# Mutating a minibinder against a DUF4365 protein

The target was a DUF4365 domain-containing protein from Bacteroidota.

Target sequence: MSKRNLNKHLIGLTGEYFVAGMMSLNGWVASLTLKNYPDVDIFGLNPETGINVNIQVKTIRNGKSYPIGLTHATIDKAKDKITCPYVFVHIDKNNDVRYFIISRKELINVIKTSDKDYLNKPRKKPVKQTNPVGIPLRYLEPYEDKWNNIWKK

Starting binder: MKKKLFNSKNPKFARLIKMFNYLKNLVIELAKKKGVDLTKLFKILAEIEALISKMYKKGMSDKDFEKIMSKLEAFAKEFLKLLSKLEKK

All structures and rankings here came from computed predictions, not from measurements.

## 1. K9->Y/L26->R

Binder K9, in a loop, had no stable partner, while L26 in helix 1 lay against target T14, Y17 and F18. The mutant ranked far worse than the start. It could not be placed reliably, plausibly because arginine brought a charge into a largely hydrophobic patch.

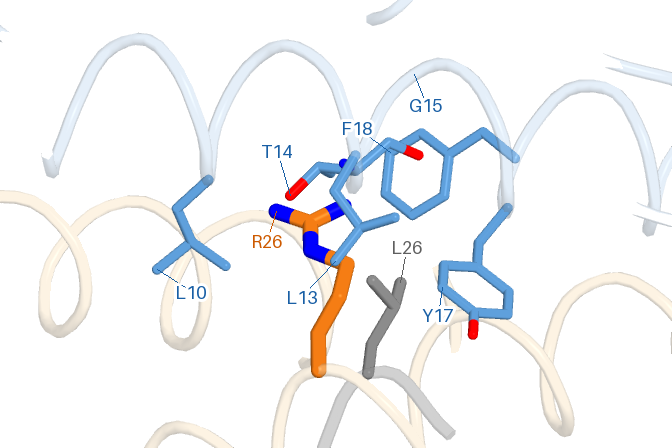
L26->R overlaid on the earlier pose, with the old side chain gray, the new one orange and target residues, including T14, Y17 and F18, blue. Each close-up shows one of several predicted models, with close polar atoms joined by dashes; the text counts only contacts that most of the models share.

## 2. N7->R/A76->K/E87->A

Binder loop residue N7 grazed target N26 and E48. In helix 3, A76 met target F18, and E87 contacted target I11 and formed a salt bridge with R61. This mutant ranked better and became the current lead.

K76 kept the F18 contact and added a hydrogen bond to target Y99, while R7 found no steady partner and A87 only brushed target N7. Lysine's hydrocarbon stem and polar tip may suit those two aromatic residues, although its contribution was not isolated.

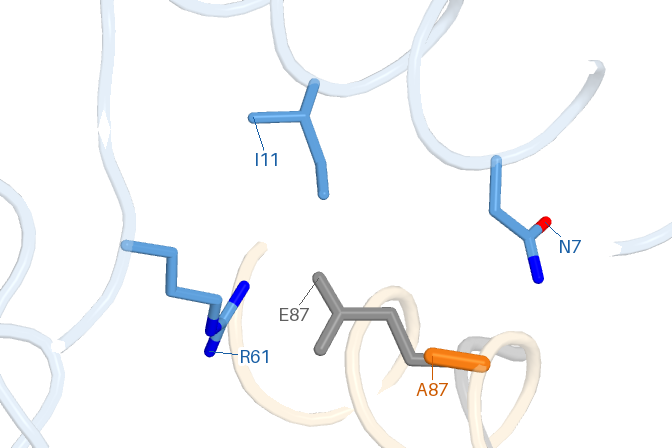
E87->A with target N7, I11 and R61.

## 3. R15->S/S84->E

Binder R15 in helix 1 stretched along target S24, L25, N26 and G27, and S84 in helix 3 hydrogen-bonded to target R61. The pair ranked worse than the current lead. S15 bonded to the target's S24 backbone and retained L25, but covered less surface. E84 only skimmed target R61 and N95, so its complementary charge apparently failed to replace the hydrogen bond.

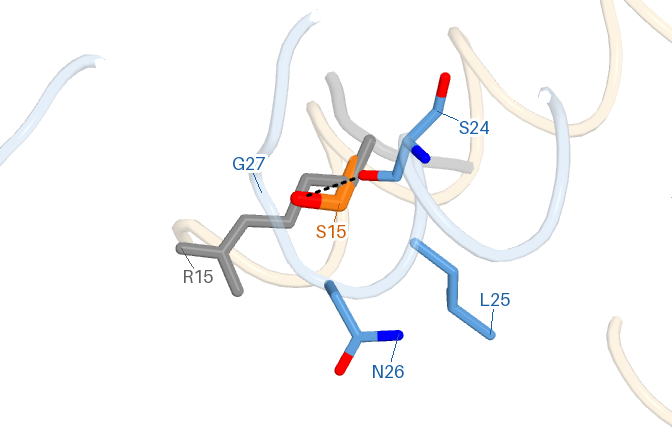
R15->S beside target S24 through G27.

## 4. K77->V/A87->Y

In helix 3, binder K77 contacted target N95 and formed a salt bridge with D96, while A87 lightly touched target N7. The result was inferior by the score. Y87 reached target N7, L10 and I11 and bonded to the N7 backbone. However, the salt bridge and binder K76's bond to target Y99 disappeared, perhaps outweighing that gain.

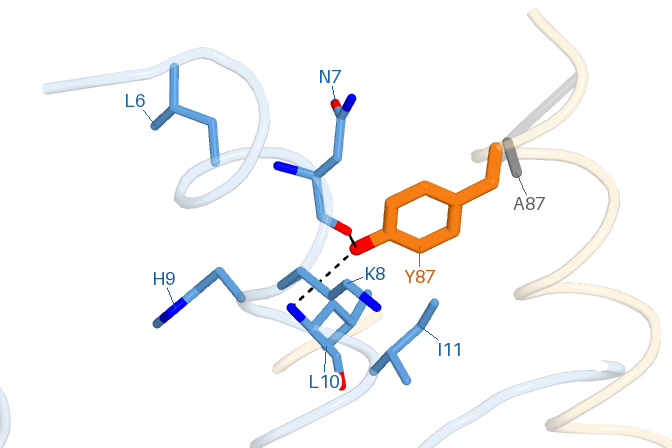
A87->Y with target N7, L10 and I11.

## 5. L80->F/L83->M/K89->Y

Binder L80 in helix 3 nestled among target F18, I91 and N95, with a backbone hydrogen bond to R61. Nearby L83 met target L10 and I11, and terminal K89 met target K3. The combination ranked far worse. No dependable binding geometry emerged; phenylalanine may have been too bulky at position 80.

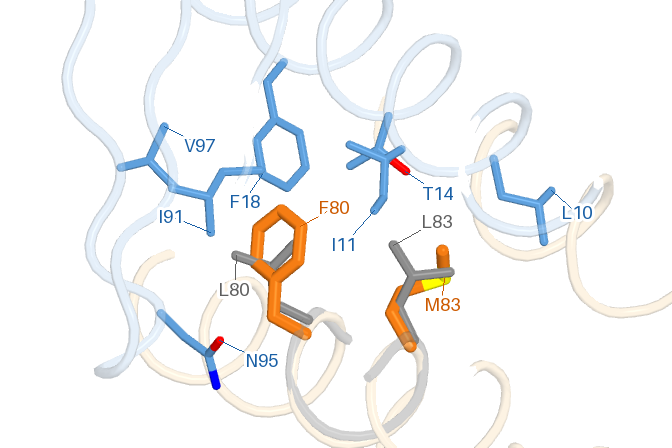
L80->F/L83->M amid target L10, I11, F18 and I91.

## 6. K18->L/M69->F/L80->K

Binder K18 in helix 1 grazed target S24. In helix 3, M69 rested on target L25, and L80 sat between target F18, I91 and N95. This mutant was far inferior by the score, and its placement was uncertain. Burying lysine in leucine's hydrophobic site was one likely cost.

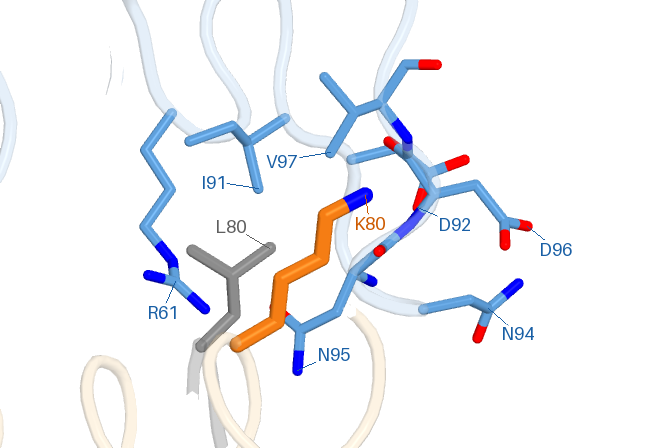
L80->K overlaid on the earlier pose, near target R61, I91 and N95.

## 7. L23->R/L86->T

Binder L23 in helix 1 leaned on target F18, and L86 in helix 3 brushed target K3, N7 and L10. The mutant ranked far worse. Binder T86 and K33 gained hydrogen bonds to target N7, but R23 scarcely reached F18, and K76 lost its bond to target Y99. Polar additions apparently could not replace hydrophobic cover over F18.

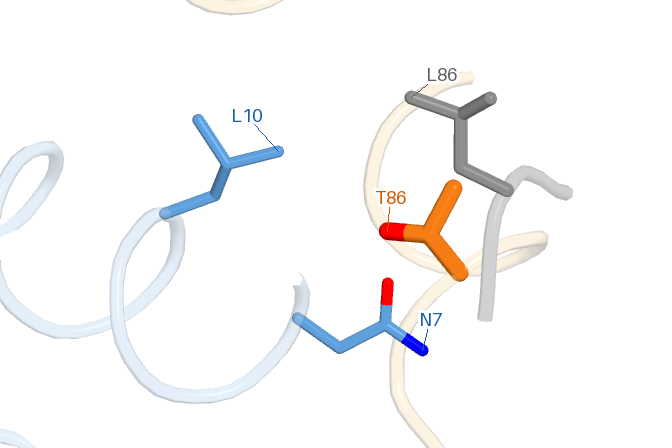
L86->T with target N7 and L10.

## 8. K76->G/L80->Y

Both helix 3 residues contacted target F18, with K76 also bonding to target Y99 and L80 reaching I91 and N95. Their replacement ranked far worse and left no trustworthy pose. Glycine may have loosened the helix, and tyrosine may have crowded the leucine site.

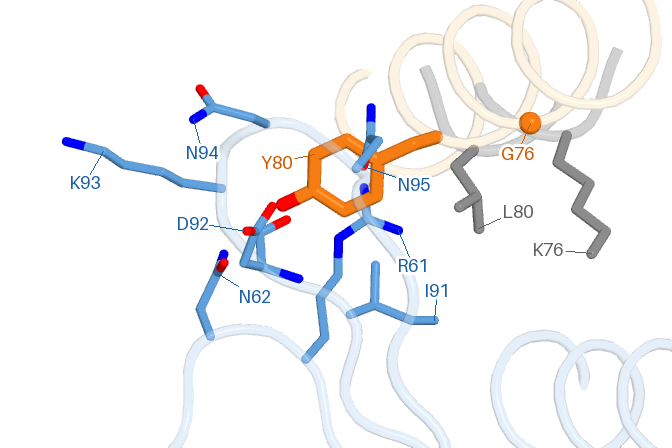
K76->G/L80->Y overlaid on the earlier pose, near target R61, I91 and N95.

## 9. N25->W/K76->L

Binder N25 in helix 1 lay against target Y17, while K76 engaged target F18 and Y99. By the score, the mutant was far inferior. Its contacts could not be read with confidence, but leucine lacks lysine's hydrogen-bonding tip, and tryptophan might not have fitted beside Y17.

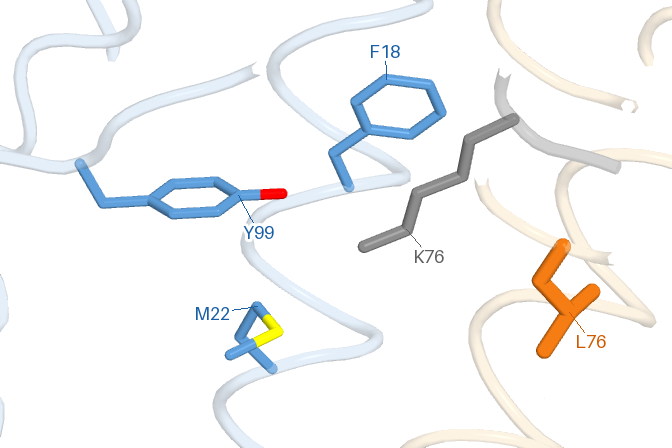
K76->L overlaid on the earlier pose, with target F18, M22 and Y99.

## 10. A87->S/K89->W

Near the binder's C-terminus, A87 skimmed target N7 and K89 contacted target K3. The mutant ranked about the same, so the current lead stayed. S87 only grazed target N7 and R61, and W89 kept K3 while adding a backbone hydrogen bond. This edge seemed tolerant of both changes.

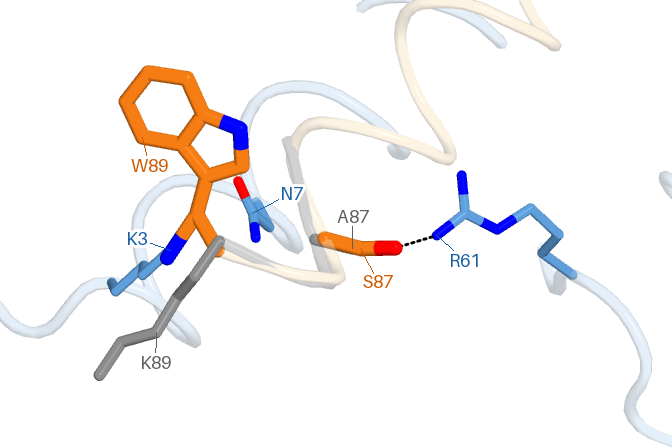
A87->S/K89->W with target K3, N7 and R61.

## 11. M69->K/F79->R

In helix 3, binder M69 covered target L25 and F79 covered target T14. This pair ranked far worse. No reliable complex was predicted, probably because charged side chains had replaced two nonpolar ones on the binding face.

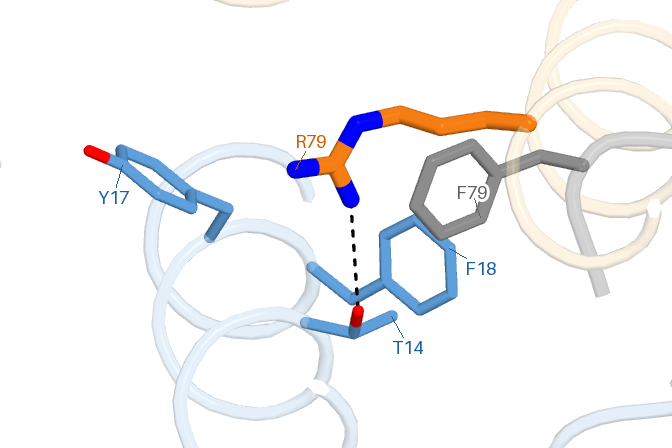
F79->R near target T14, Y17 and F18.

## 12. L23->F/F79->L

Binder L23 in helix 1 touched target F18, and F79 in helix 3 touched target T14. The swap was superior by the score and became the current lead.

Both positions kept their partners. Binder L26, K33 and L83 gained target L13, L10 and T14, respectively, while binder Y22, E29 and F65 lost G21, L13 and L25. Moving the aromatic ring between helices may have improved the overall fit, though neither mutation was tested alone.

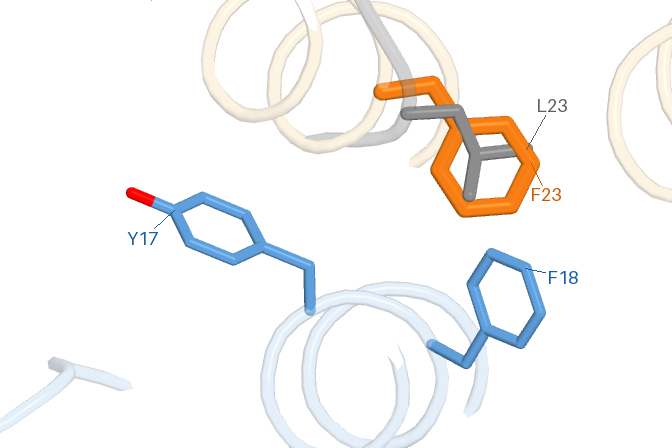
L23->F beside target Y17 and F18.

## 13. Y22->F/A31->S

In helix 1, binder Y22 contacted target Y17, A20, A30 and L32 and hydrogen-bonded to the A30 backbone. Binder A31 had no consistent partner. The mutant ranked better, and both mutations were carried forward.

F22 lost the hydrogen bond but kept those neighbours and added target G21; S31 remained unengaged. This mostly nonpolar pocket may have preferred a ring without a hydroxyl, which is costly to strip of water.

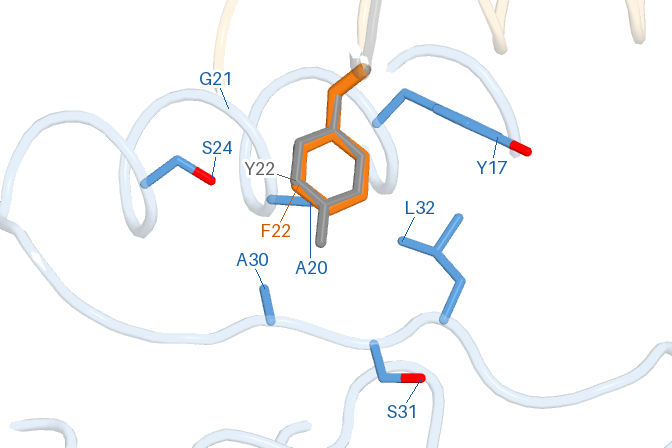
Y22->F among target Y17, A20, G21, A30 and L32.

## 14. K18->T/L26->G/E29->D

Along helix 1, binder K18 grazed target S24, L26 covered target L13, T14, Y17 and F18, and E29 brushed L13 and Y17. The mutant ranked far worse than the current lead. T18 settled against S24 and D29 kept similar light contacts, but G26 retained only a faint touch on Y17. Glycine probably left a cavity and weakened the helix.

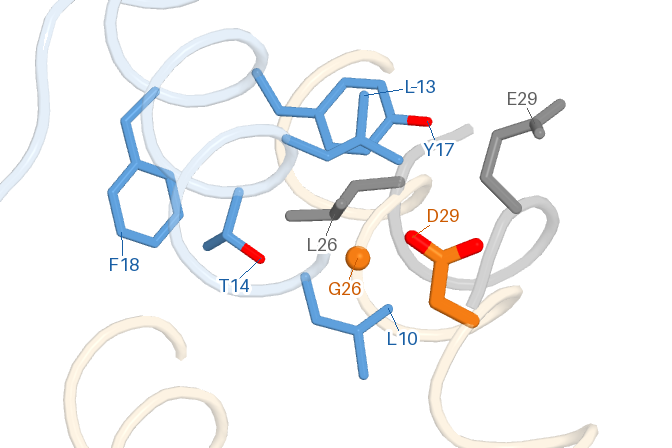
L26->G/E29->D with target L13, T14, Y17 and F18.

## 15. K33->V/L86->W

Binder loop residue K33 contacted target L10 but sat near the like-charged target K35. L86 in helix 3 scarcely reached L10. The pair proved superior by the score and became the current lead.

V33 kept L10 without the charge, and W86 spread over target K3, L6, N7 and L10, with a backbone hydrogen bond to K3. Binder K76 regained its bond to target Y99, although binder L30 and L83 lost some contacts. Reduced repulsion and broader coverage could both have helped.

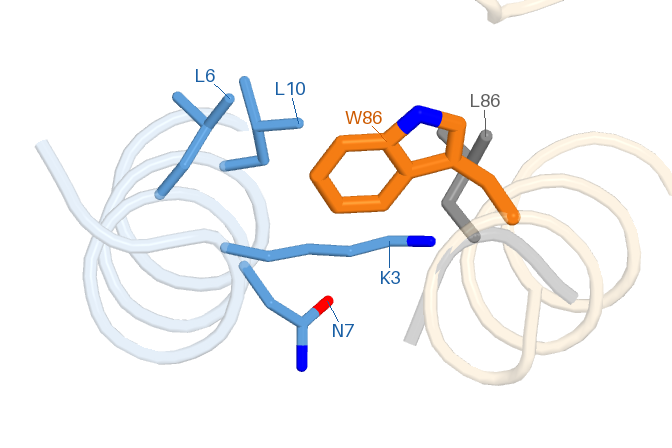
L86->W with target K3, L6, N7 and L10.

## 16. R15->Q/L83->F

Binder R15 spanned target S24 through G27, and L83 met target L10. This mutant ranked worse. Q15 bonded to the target's L25 backbone but gave up S24 and N26. F83 added target I11, T14 and a backbone bond to N7, yet binder K76 and W86 lost their hydrogen bonds. Shorter reach at position 15, or displacement by the new ring, could explain the decline.

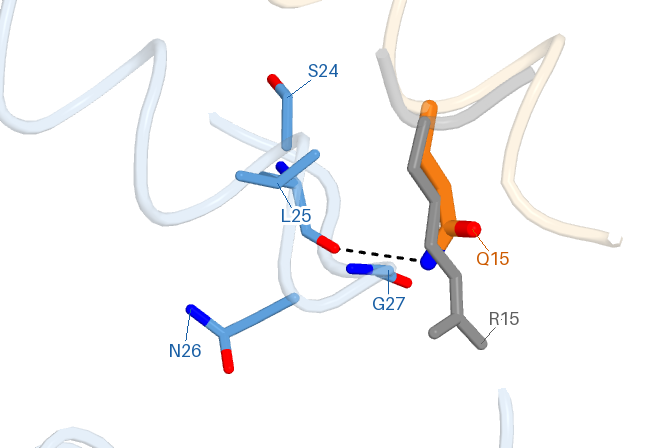
R15->Q beside target S24 through G27.

## 17. K18->I/K76->F

Binder K18 lightly touched target S24, while K76 engaged target F18 and Y99. The outcome was far inferior by the score. I18 rested on S24 and F76 kept F18, but the Y99 bond vanished and binder E73 approached the like-charged target D96. Both effects may have hurt, though the contacts did not fully explain so large a drop.

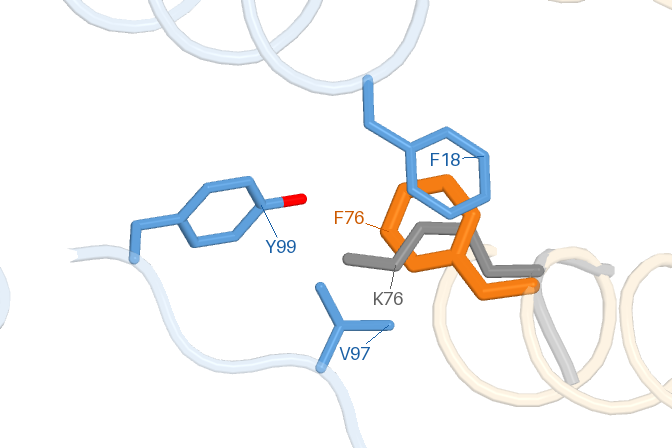
K76->F with target F18, V97 and Y99.

## What the predictions favored

Mutant 15 was the best design, ranking far better than the start with a confidently predicted interface. It carried N7->R/Y22->F/L23->F/A31->S/K33->V/A76->K/F79->L/L86->W/E87->A.

Final binder: MKKKLFRSKNPKFARLIKMFNFFKNLVIELSKVKGVDLTKLFKILAEIEALISKMYKKGMSDKDFEKIMSKLEAFKKELLKLLSKWAKK

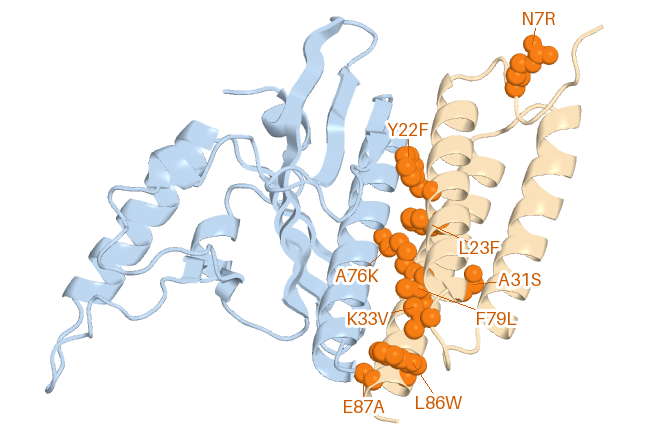
The final complex, with the target pale blue, the binder pale orange and side chains that differ from the start as orange spheres.

The predictions favored a hydrophobic centre, with binder F22, F23 and L26 around target Y17 and F18, and leucine at position 80 between target F18 and I91. On the flanks, binder M19 and M69 covered target L25, while uncharged V33 and broad W86 covered target L10.

Around this centre, they favored a long arginine at position 15 and polar side chains with specific partners: binder K76 with target Y99, K77 with D96, and S84 with R61.

They disfavored designs with positive charges at binder positions 23, 26, 69, 79 or 80, aromatic rings at 80, glycine at 26, or glycine, leucine or phenylalanine in place of K76. Because every mutant combined mutations, these preferences for individual positions remained inferences.